Researcher: The target is AVIToxin-VAR1 from Varanus varius: AVITGACDKDLQCGEGMCCAVSLWIRSIRICTPLGSSGEDCHPLSHKVPFDGQRKHHTCPCLPNLVCGQTSPGKYKCLPEFKNVF

The starting antibody Fv, numbered sequentially along each chain, is: VH: QVQLQQSGPRLVRPSQTLSLTCAISGDSISSGISVWSWIRQSPSRGLEWLGRTYIRSSVSNDYAVSVKSRITVNPDTSRNQFTLQLNSVTPEDTALYYCARTSLETAADAFDYWGQGTLVTVSS VL: QSALTQPASVSGSPGQSITISCTGTSSVVRYLNYVTWYQQHPDKAPKVLLYYVSYRASGVSSRFSGSKSGNTASLTISGLQAEDQADYHCSSVDSSGQLVFGGGTKLTVL

Here is the predicted structure of the unmutated complex.
Amino acid sequence: AVITGACDKDLQCGEGMCCAVSLWIRSIRICTPLGSSGEDCHPLSHKVPFDGQRKHHTCPCLPNLVCGQTSPGKYKCLPEFKNVF
Amino acid sequence: QVQLQQSGPRLVRPSQTLSLTCAISGDSISSGISVWSWIRQSPSRGLEWLGRTYIRSSVSNDYAVSVKSRITVNPDTSRNQFTLQLNSVTPEDTALYYCARTSLETAADAFDYWGQGTLVTVSS
Amino acid sequence: QSALTQPASVSGSPGQSITISCTGTSSVVRYLNYVTWYQQHPDKAPKVLLYYVSYRASGVSSRFSGSKSGNTASLTISGLQAEDQADYHCSSVDSSGQLVFGGGTKLTVL
Repeated sequence: AVITGACDKDLQCGEGMCCAVSLWIRSIRICTPLGSSGEDCHPLSHKVPFDGQRKHHTCPCLPNLVCGQTSPGKYKCLPEFKNVF
Repeated sequence: QVQLQQSGPRLVRPSQTLSLTCAISGDSISSGISVWSWIRQSPSRGLEWLGRTYIRSSVSNDYAVSVKSRITVNPDTSRNQFTLQLNSVTPEDTALYYCARTSLETAADAFDYWGQGTLVTVSS
Repeated sequence: QSALTQPASVSGSPGQSITISCTGTSSVVRYLNYVTWYQQHPDKAPKVLLYYVSYRASGVSSRFSGSKSGNTASLTISGLQAEDQADYHCSSVDSSGQLVFGGGTKLTVL
């Protein structure tokens, strides 16, 4: 099983994770899965691994996804390929 | 090896304070990696998280919006236990009350150990 | 009004697979990565099965698996056994940091 735990930096977390602010206990960071398709994301999130301390509760999207705007002020992890027509 | 043992009265009259205690063995209330909660269960409302306490260097508490005006969760580091006080109870507070732990080493919001439960009846 | 909706009951026969859904409202949908599943037998405290949607807790059979799609998380039990008859609960964290539970699902094994 993958262990999620308190962390300071992304490199302390396993593959497919980043060290994000815990939504449950906001004074700590915890290893958090990268964003899957359709999940909220922050467009200014640093790539994994980030050497500093993340300030948001969301991680960057999975490597095959991009954080795209779906409506004003809303961003979600989306497939990279462009819309055709 | 973590065990949570609950104690407290099972009958409480309306308008009084419901008080329960959860004694911890196999872990420390001030570990800095465990979070301690009270949860209740009733047939009409199912499971409800009520509040939590978390200690590292200082105490950090948070409470469910639905009860925050009436609830206090107090850690007791010397006895390795924590308490629930719910003021001004009504029959709608009748429920099976659990204490439970989450561990920041596995999942922030998954309760991996639960107390045995205390059925508290609020009635005249 | 629960922010997570589960069917009241589901049933299946031994050996079959069944799926229990947990559907979030808009306030919970973006946090469905925090979905935890619990099994509760009568007169017992809940026991965690899965956390973070699909990660199995220690000692939990691989017959239990989890997934999510859109605004719904799902628990799948394959190779259904008599001892799987229990109540199943989902939980998550809403946008304000409140921990919320679904209404629970009673699984009957026929």

Modeller: All structures and binding effects here are computed predictions, not measurements.

Researcher: The first trial is heavy L104F/A108Y, in CDR-H3. The starting design has no reliable placement on the target, so neither old residue has contacts to describe. What happens?

Modeller: Computed binding stays equally poor. Larger aromatic side chains still give no dependable pose, and the starting design remains the reference.

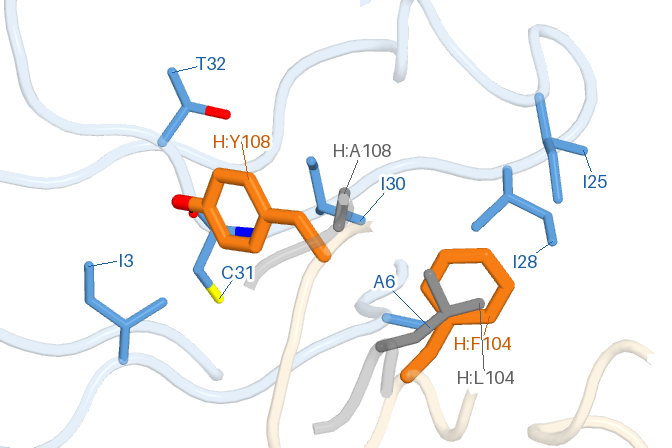
Heavy L104F/A108Y near target A6, I25, I28 and I30, with old side chains gray, new ones orange and target residues blue. The close-ups each come from a single predicted structure, whose polar contacts are dashed; only those that persist from model to model count as bonds in the text.

Researcher: What about light N33K, in CDR-L1, where the asparagine likewise has no assignable contacts?

Modeller: It is predicted to improve binding and becomes the reference. The antibody now has a defined pose, with the lysine against target T32. Its length and positive charge may suit a patch that includes the acidic target E39.

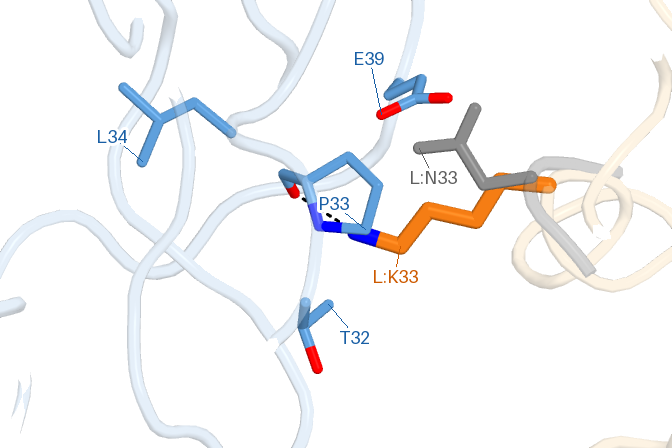
Light N33K beside target T32, P33 and E39.

Researcher: Next is heavy D109V with light R30N/Y31I/G97M. Heavy D109 rests against target W24, light R30 forms a salt bridge with target D40, light Y31 lies on target L23, and light G97 grazes target L23, W24 and R26.

Modeller: Computed binding goes down, so the reference stands. No reliable pose remains. Removing the salt bridge and an aromatic contact could be responsible, but no substitution can be singled out.

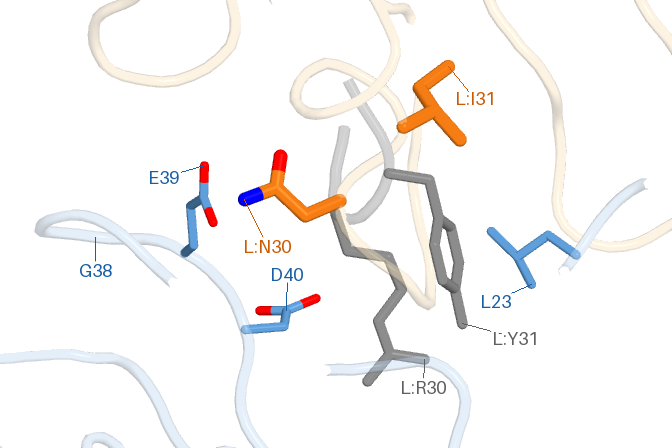
Light R30N/Y31I near target L23, E39 and D40.

Researcher: And heavy S37T/T102R with light R30K/Y31L? Both old heavy residues just brush target W24, while light R30 and Y31 meet target D40 and L23.

Modeller: This design is far less likely to bind, by the model, and is dropped. Its placement is uncertain even though light 30 stays positive. A bulky arginine might crowd target W24, or the light-chain changes might disturb their contacts.

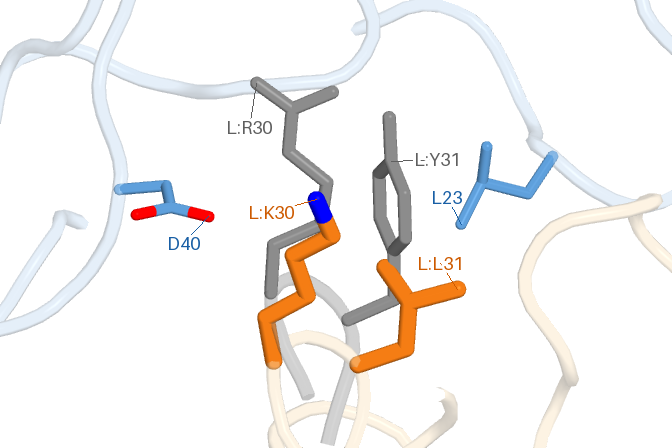
Light R30K/Y31L with target L23 and D40.

Researcher: What does light G97S do alone? This CDR-L3 glycine only skims target L23, W24 and R26.

Modeller: Predicted binding is about the same, and the glycine stays. Serine hydrogen-bonds to target R26 and the backbone of target L23, but heavy R52 loses its packing with target I25, as does heavy D109 with target W24. The gains and losses may cancel.

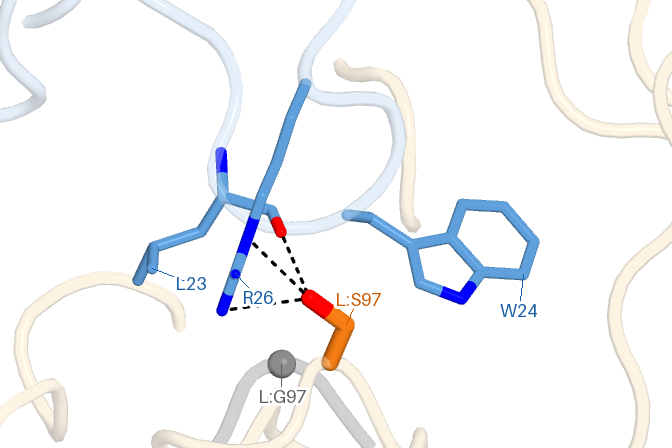
Light G97S beside target L23, W24 and R26.

Researcher: Now heavy I29L with light K33R/Y55R/L99R. Heavy I29 has no consistent contact, and light K33, Y55 and L99 lie against target T32, V2 and W24, respectively.

Modeller: Computed binding hardly changes, so the reference holds. Light R33 makes a salt bridge with target E39 and a hydrogen bond to the target P33 backbone. Light R99 still meets target W24, light R55 grazes target M17 and P33, and heavy L29 stays uninvolved. Either long, positive side chain seems to fit at light 33.

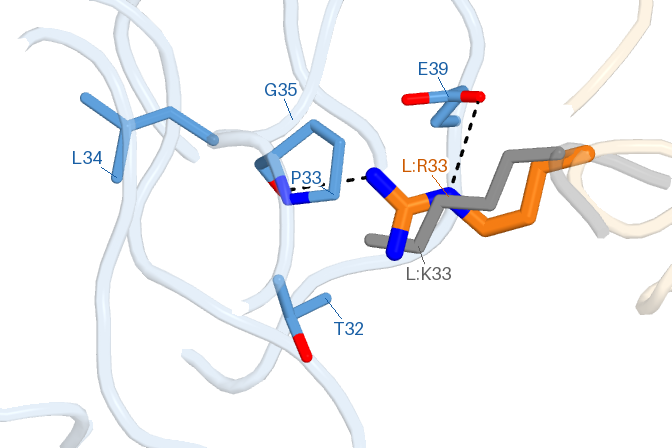
Light K33R near target T32, P33 and E39.

Researcher: How about heavy Y54W with light D94I? The CDR-H2 tyrosine sits against target I25 and I28, and the CDR-L3 aspartate lightly contacts target L23.

Modeller: The pair is predicted to bind more tightly and becomes the reference. Both new residues keep their predecessors' partners, and light K68 gains contact with target E39. A broader ring over the isoleucines, or removing a charge near a leucine, may suit this hydrophobic surface. The trial cannot separate the two.

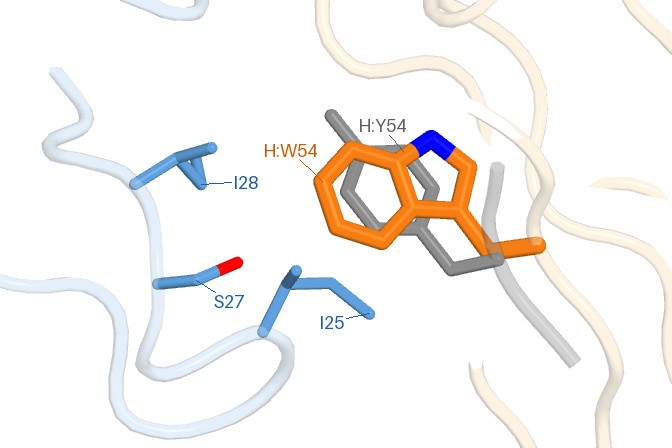
Heavy Y54W with target I25, S27 and I28.

Researcher: Next comes heavy T106Y, in CDR-H3. The threonine makes glancing contact with target T4, G5 and I30.

Modeller: That is predicted to impair binding and is not kept. The tyrosine reaches target V2, but light K33 loses its salt bridge with target E39, and packing goes between heavy V35 and target I25 and between light Y31 and target L23. Accommodating the ring probably shifts the antibody.

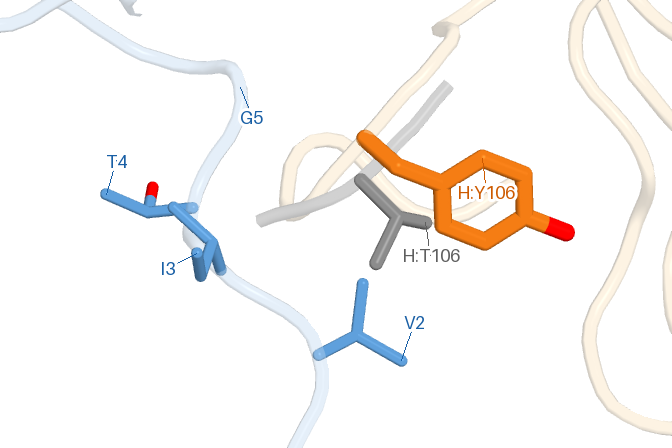
Heavy T106Y near target V2, I3, T4 and G5.

Researcher: What of heavy D109F with light G97S? The aspartate lies against target W24, and the glycine brushes target L23 and W24.

Modeller: Computed binding falls sharply, and the reference is unchanged. There is no trustworthy pose to explain why. Light G97S was about neutral on an earlier reference, so suspicion falls on the phenylalanine in these surroundings, or on the combination.

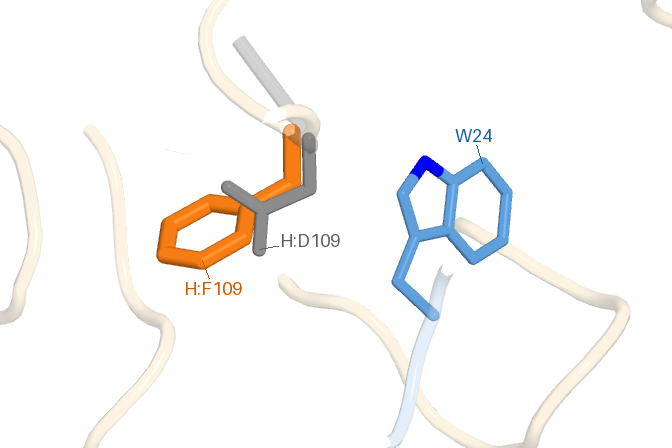
Heavy D109F beside target W24.

Researcher: And heavy T106S, replacing the threonine that skims target T4, G5 and I30?

Modeller: The model leaves binding essentially unchanged, and threonine is retained. Serine makes the same faint contacts, suggesting that the threonine methyl group contributes little and that a small side chain is enough here.

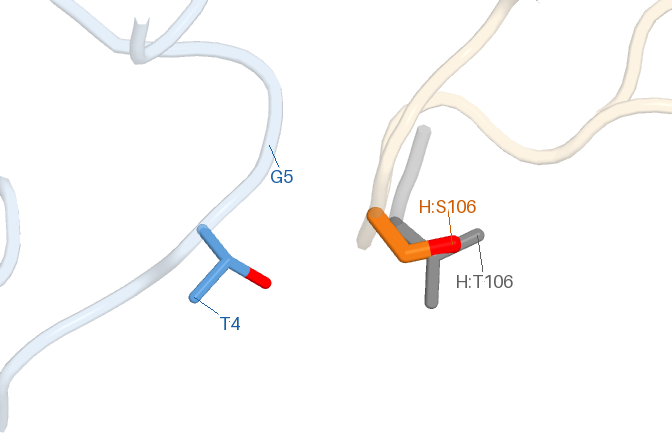
Heavy T106S with target T4 and G5.

Researcher: Then there is heavy W54L/S60E/E105K/D109F. Heavy W54 covers target I25 and I28, heavy S60 has no lasting contact, heavy E105 grazes target T4 and G5, and heavy D109 meets target W24.

Modeller: This design is predicted to bind far more tightly and becomes the reference. Heavy E60 hydrogen-bonds to target S27, the backbones of heavy K105 and target G5 form a hydrogen bond, and heavy F109 rests against target W24. Heavy L54 only brushes target I25, while heavy R56 now engages target I28 and the target S27 backbone.

Phenylalanine is a natural partner for tryptophan, yet it accompanied a steep predicted loss earlier, so its value probably depends on its surroundings. The smaller residue at heavy 54 may let the target settle differently, but this trial credits only the set.

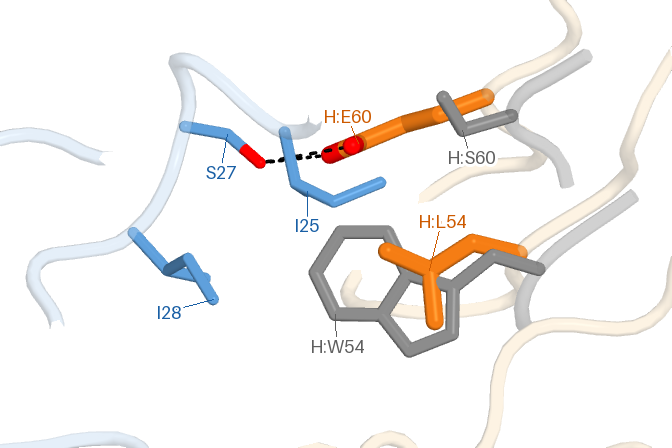
Heavy W54L/S60E near target I25, S27 and I28.

Researcher: What does heavy I29V do? This CDR-H1 isoleucine has no persistent contact with the target.

Modeller: Computed binding stays about level, and the reference keeps isoleucine. Valine makes no stable contact either. Some contacts shift elsewhere, but a conservative change away from the interface is plausibly easy to tolerate.

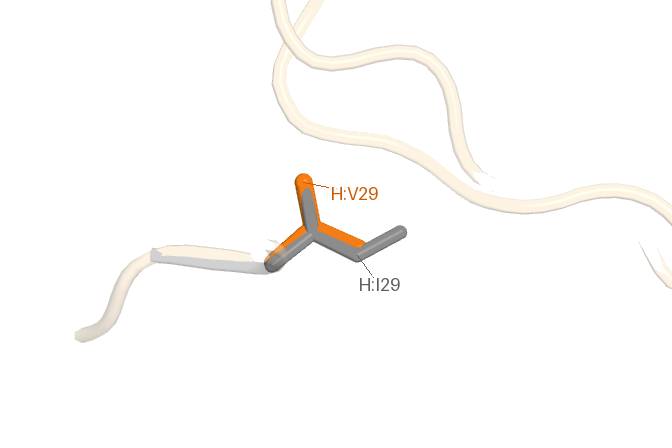
Heavy I29V, with no target residue close enough to draw.

Researcher: Consider heavy V35L/K105Q with light Y55I/G97L. Heavy V35 lies against target W24 and I25, and heavy K105 has its backbone bond to target G5. Light Y55 covers target M17 and P33, and light G97 skims target L23 and W24.

Modeller: Binding is predicted to be far weaker, so none is kept. Light L97 gains a backbone hydrogen bond with target L23 and contact with target R26. However, heavy L35 packs only against target I25, heavy Q105 loses the backbone bond, and light I55 merely grazes target M17. Heavy R56 also lets go of target S27 and I28, and heavy R52 comes near target R26, another positive charge. The added bulk may displace this target loop, though the blame cannot be apportioned.

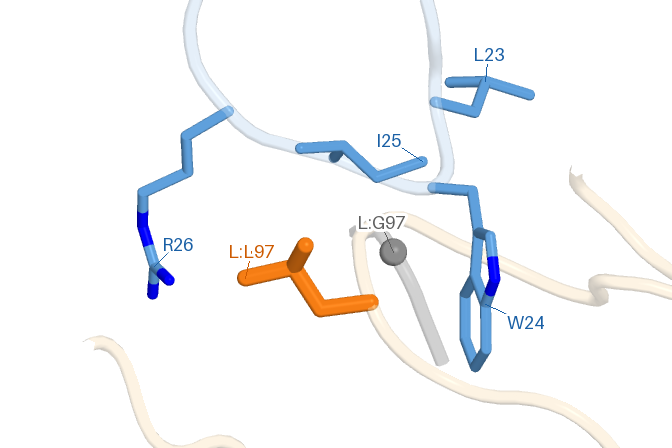
Light G97L beside target L23, W24, I25 and R26.

Researcher: What about heavy K105E alone? It restores glutamate where the lysine's backbone bonds to target G5.

Modeller: Computed binding goes down, so lysine stays. Glutamate only brushes target T4 and G5, and heavy T106 takes over the backbone bond. Heavy F109 loses its packing with target W24, as does light Y55 with target P33. This isolates a predicted benefit of lysine over glutamate, perhaps through loop positioning. No salt bridge appears at heavy 105, so the contacts do not fully explain it.

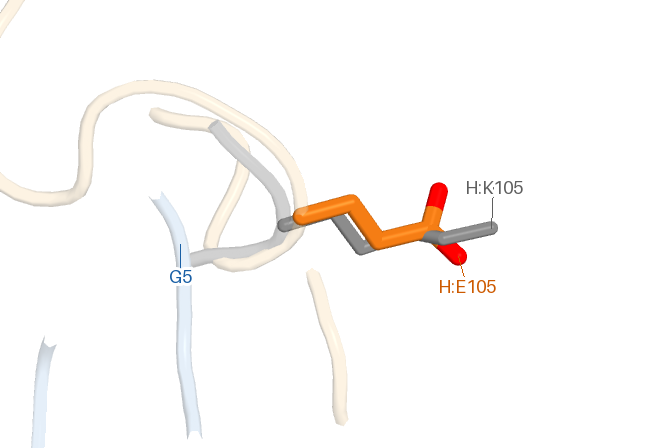
Heavy K105E with target G5.

Researcher: And heavy R56L/K105Q? The arginine hydrogen-bonds to the target S27 backbone and lies along target I28, while the lysine has its backbone bond to target G5.

Modeller: The design is less likely to bind, by the model, and the reference stands. Heavy L56 and Q105 keep only faint contact with those partners, and heavy T106 again takes the bond to target G5. Leucine cannot supply arginine's side-chain hydrogen bonding, a plausible cost, but the lysine is lost at the same time.

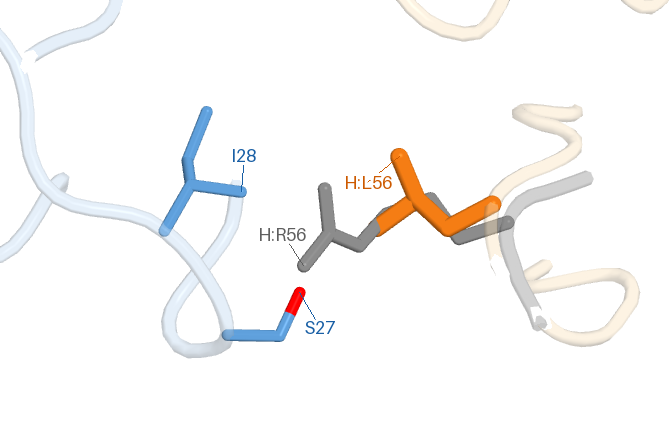
Heavy R56L near target S27 and I28.

Researcher: Which design is best overall?

Modeller: The one carrying heavy Y54L/S60E/E105K/D109F and light N33K/D94I relative to the start. It is predicted to bind far more tightly than the starting design, with a confidently modelled interface: VH: QVQLQQSGPRLVRPSQTLSLTCAISGDSISSGISVWSWIRQSPSRGLEWLGRTLIRSSVENDYAVSVKSRITVNPDTSRNQFTLQLNSVTPEDTALYYCARTSLKTAAFAFDYWGQGTLVTVSS VL: QSALTQPASVSGSPGQSITISCTGTSSVVRYLKYVTWYQQHPDKAPKVLLYYVSYRASGVSSRFSGSKSGNTASLTISGLQAEDQADYHCSSVISSGQLVFGGGTKLTVL

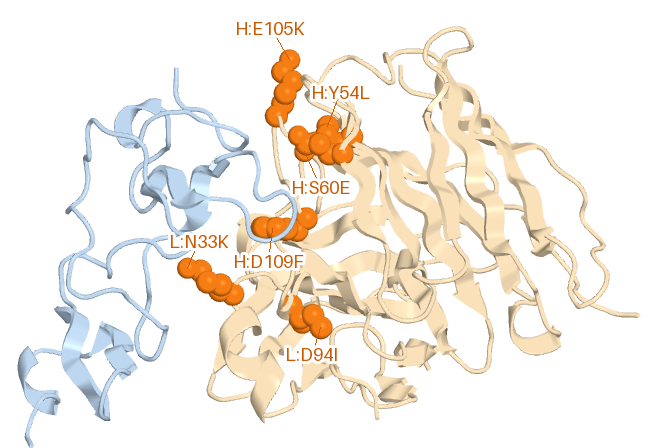
The final complex, with the target pale blue, the binder pale orange and side chains that differ from the start as orange spheres.

Researcher: What does this target want from a binder?

Modeller: The predictions favor a largely hydrophobic pocket for target W24, lined by heavy V35, W49, T102, F109 and F111 and light V93 and L99. Tyrosines cover nearby nonpolar patches: light Y31 and Y34 on target L23, and light Y52 and Y55 on target P33.

Around this core, they favor positive side chains at light 30, 33 and 68, facing target D40 and E39. Heavy R52, R56 and E60 supply hydrogen bonds to target W24 and S27. The backbone of heavy 104 to 106 bonds along target T4 to A6, with lysine preferred over glutamate at heavy 105 and a small residue at heavy 106.

They disfavor tyrosine at heavy 106. Less certainly, because the substitutions came in groups, they argue against enlarging heavy V35, heavy T102 or light G97 with bulky side chains, and against replacing heavy R56 or light R30 and Y31. New local contacts are not enough to raise predicted binding when established ones are lost elsewhere.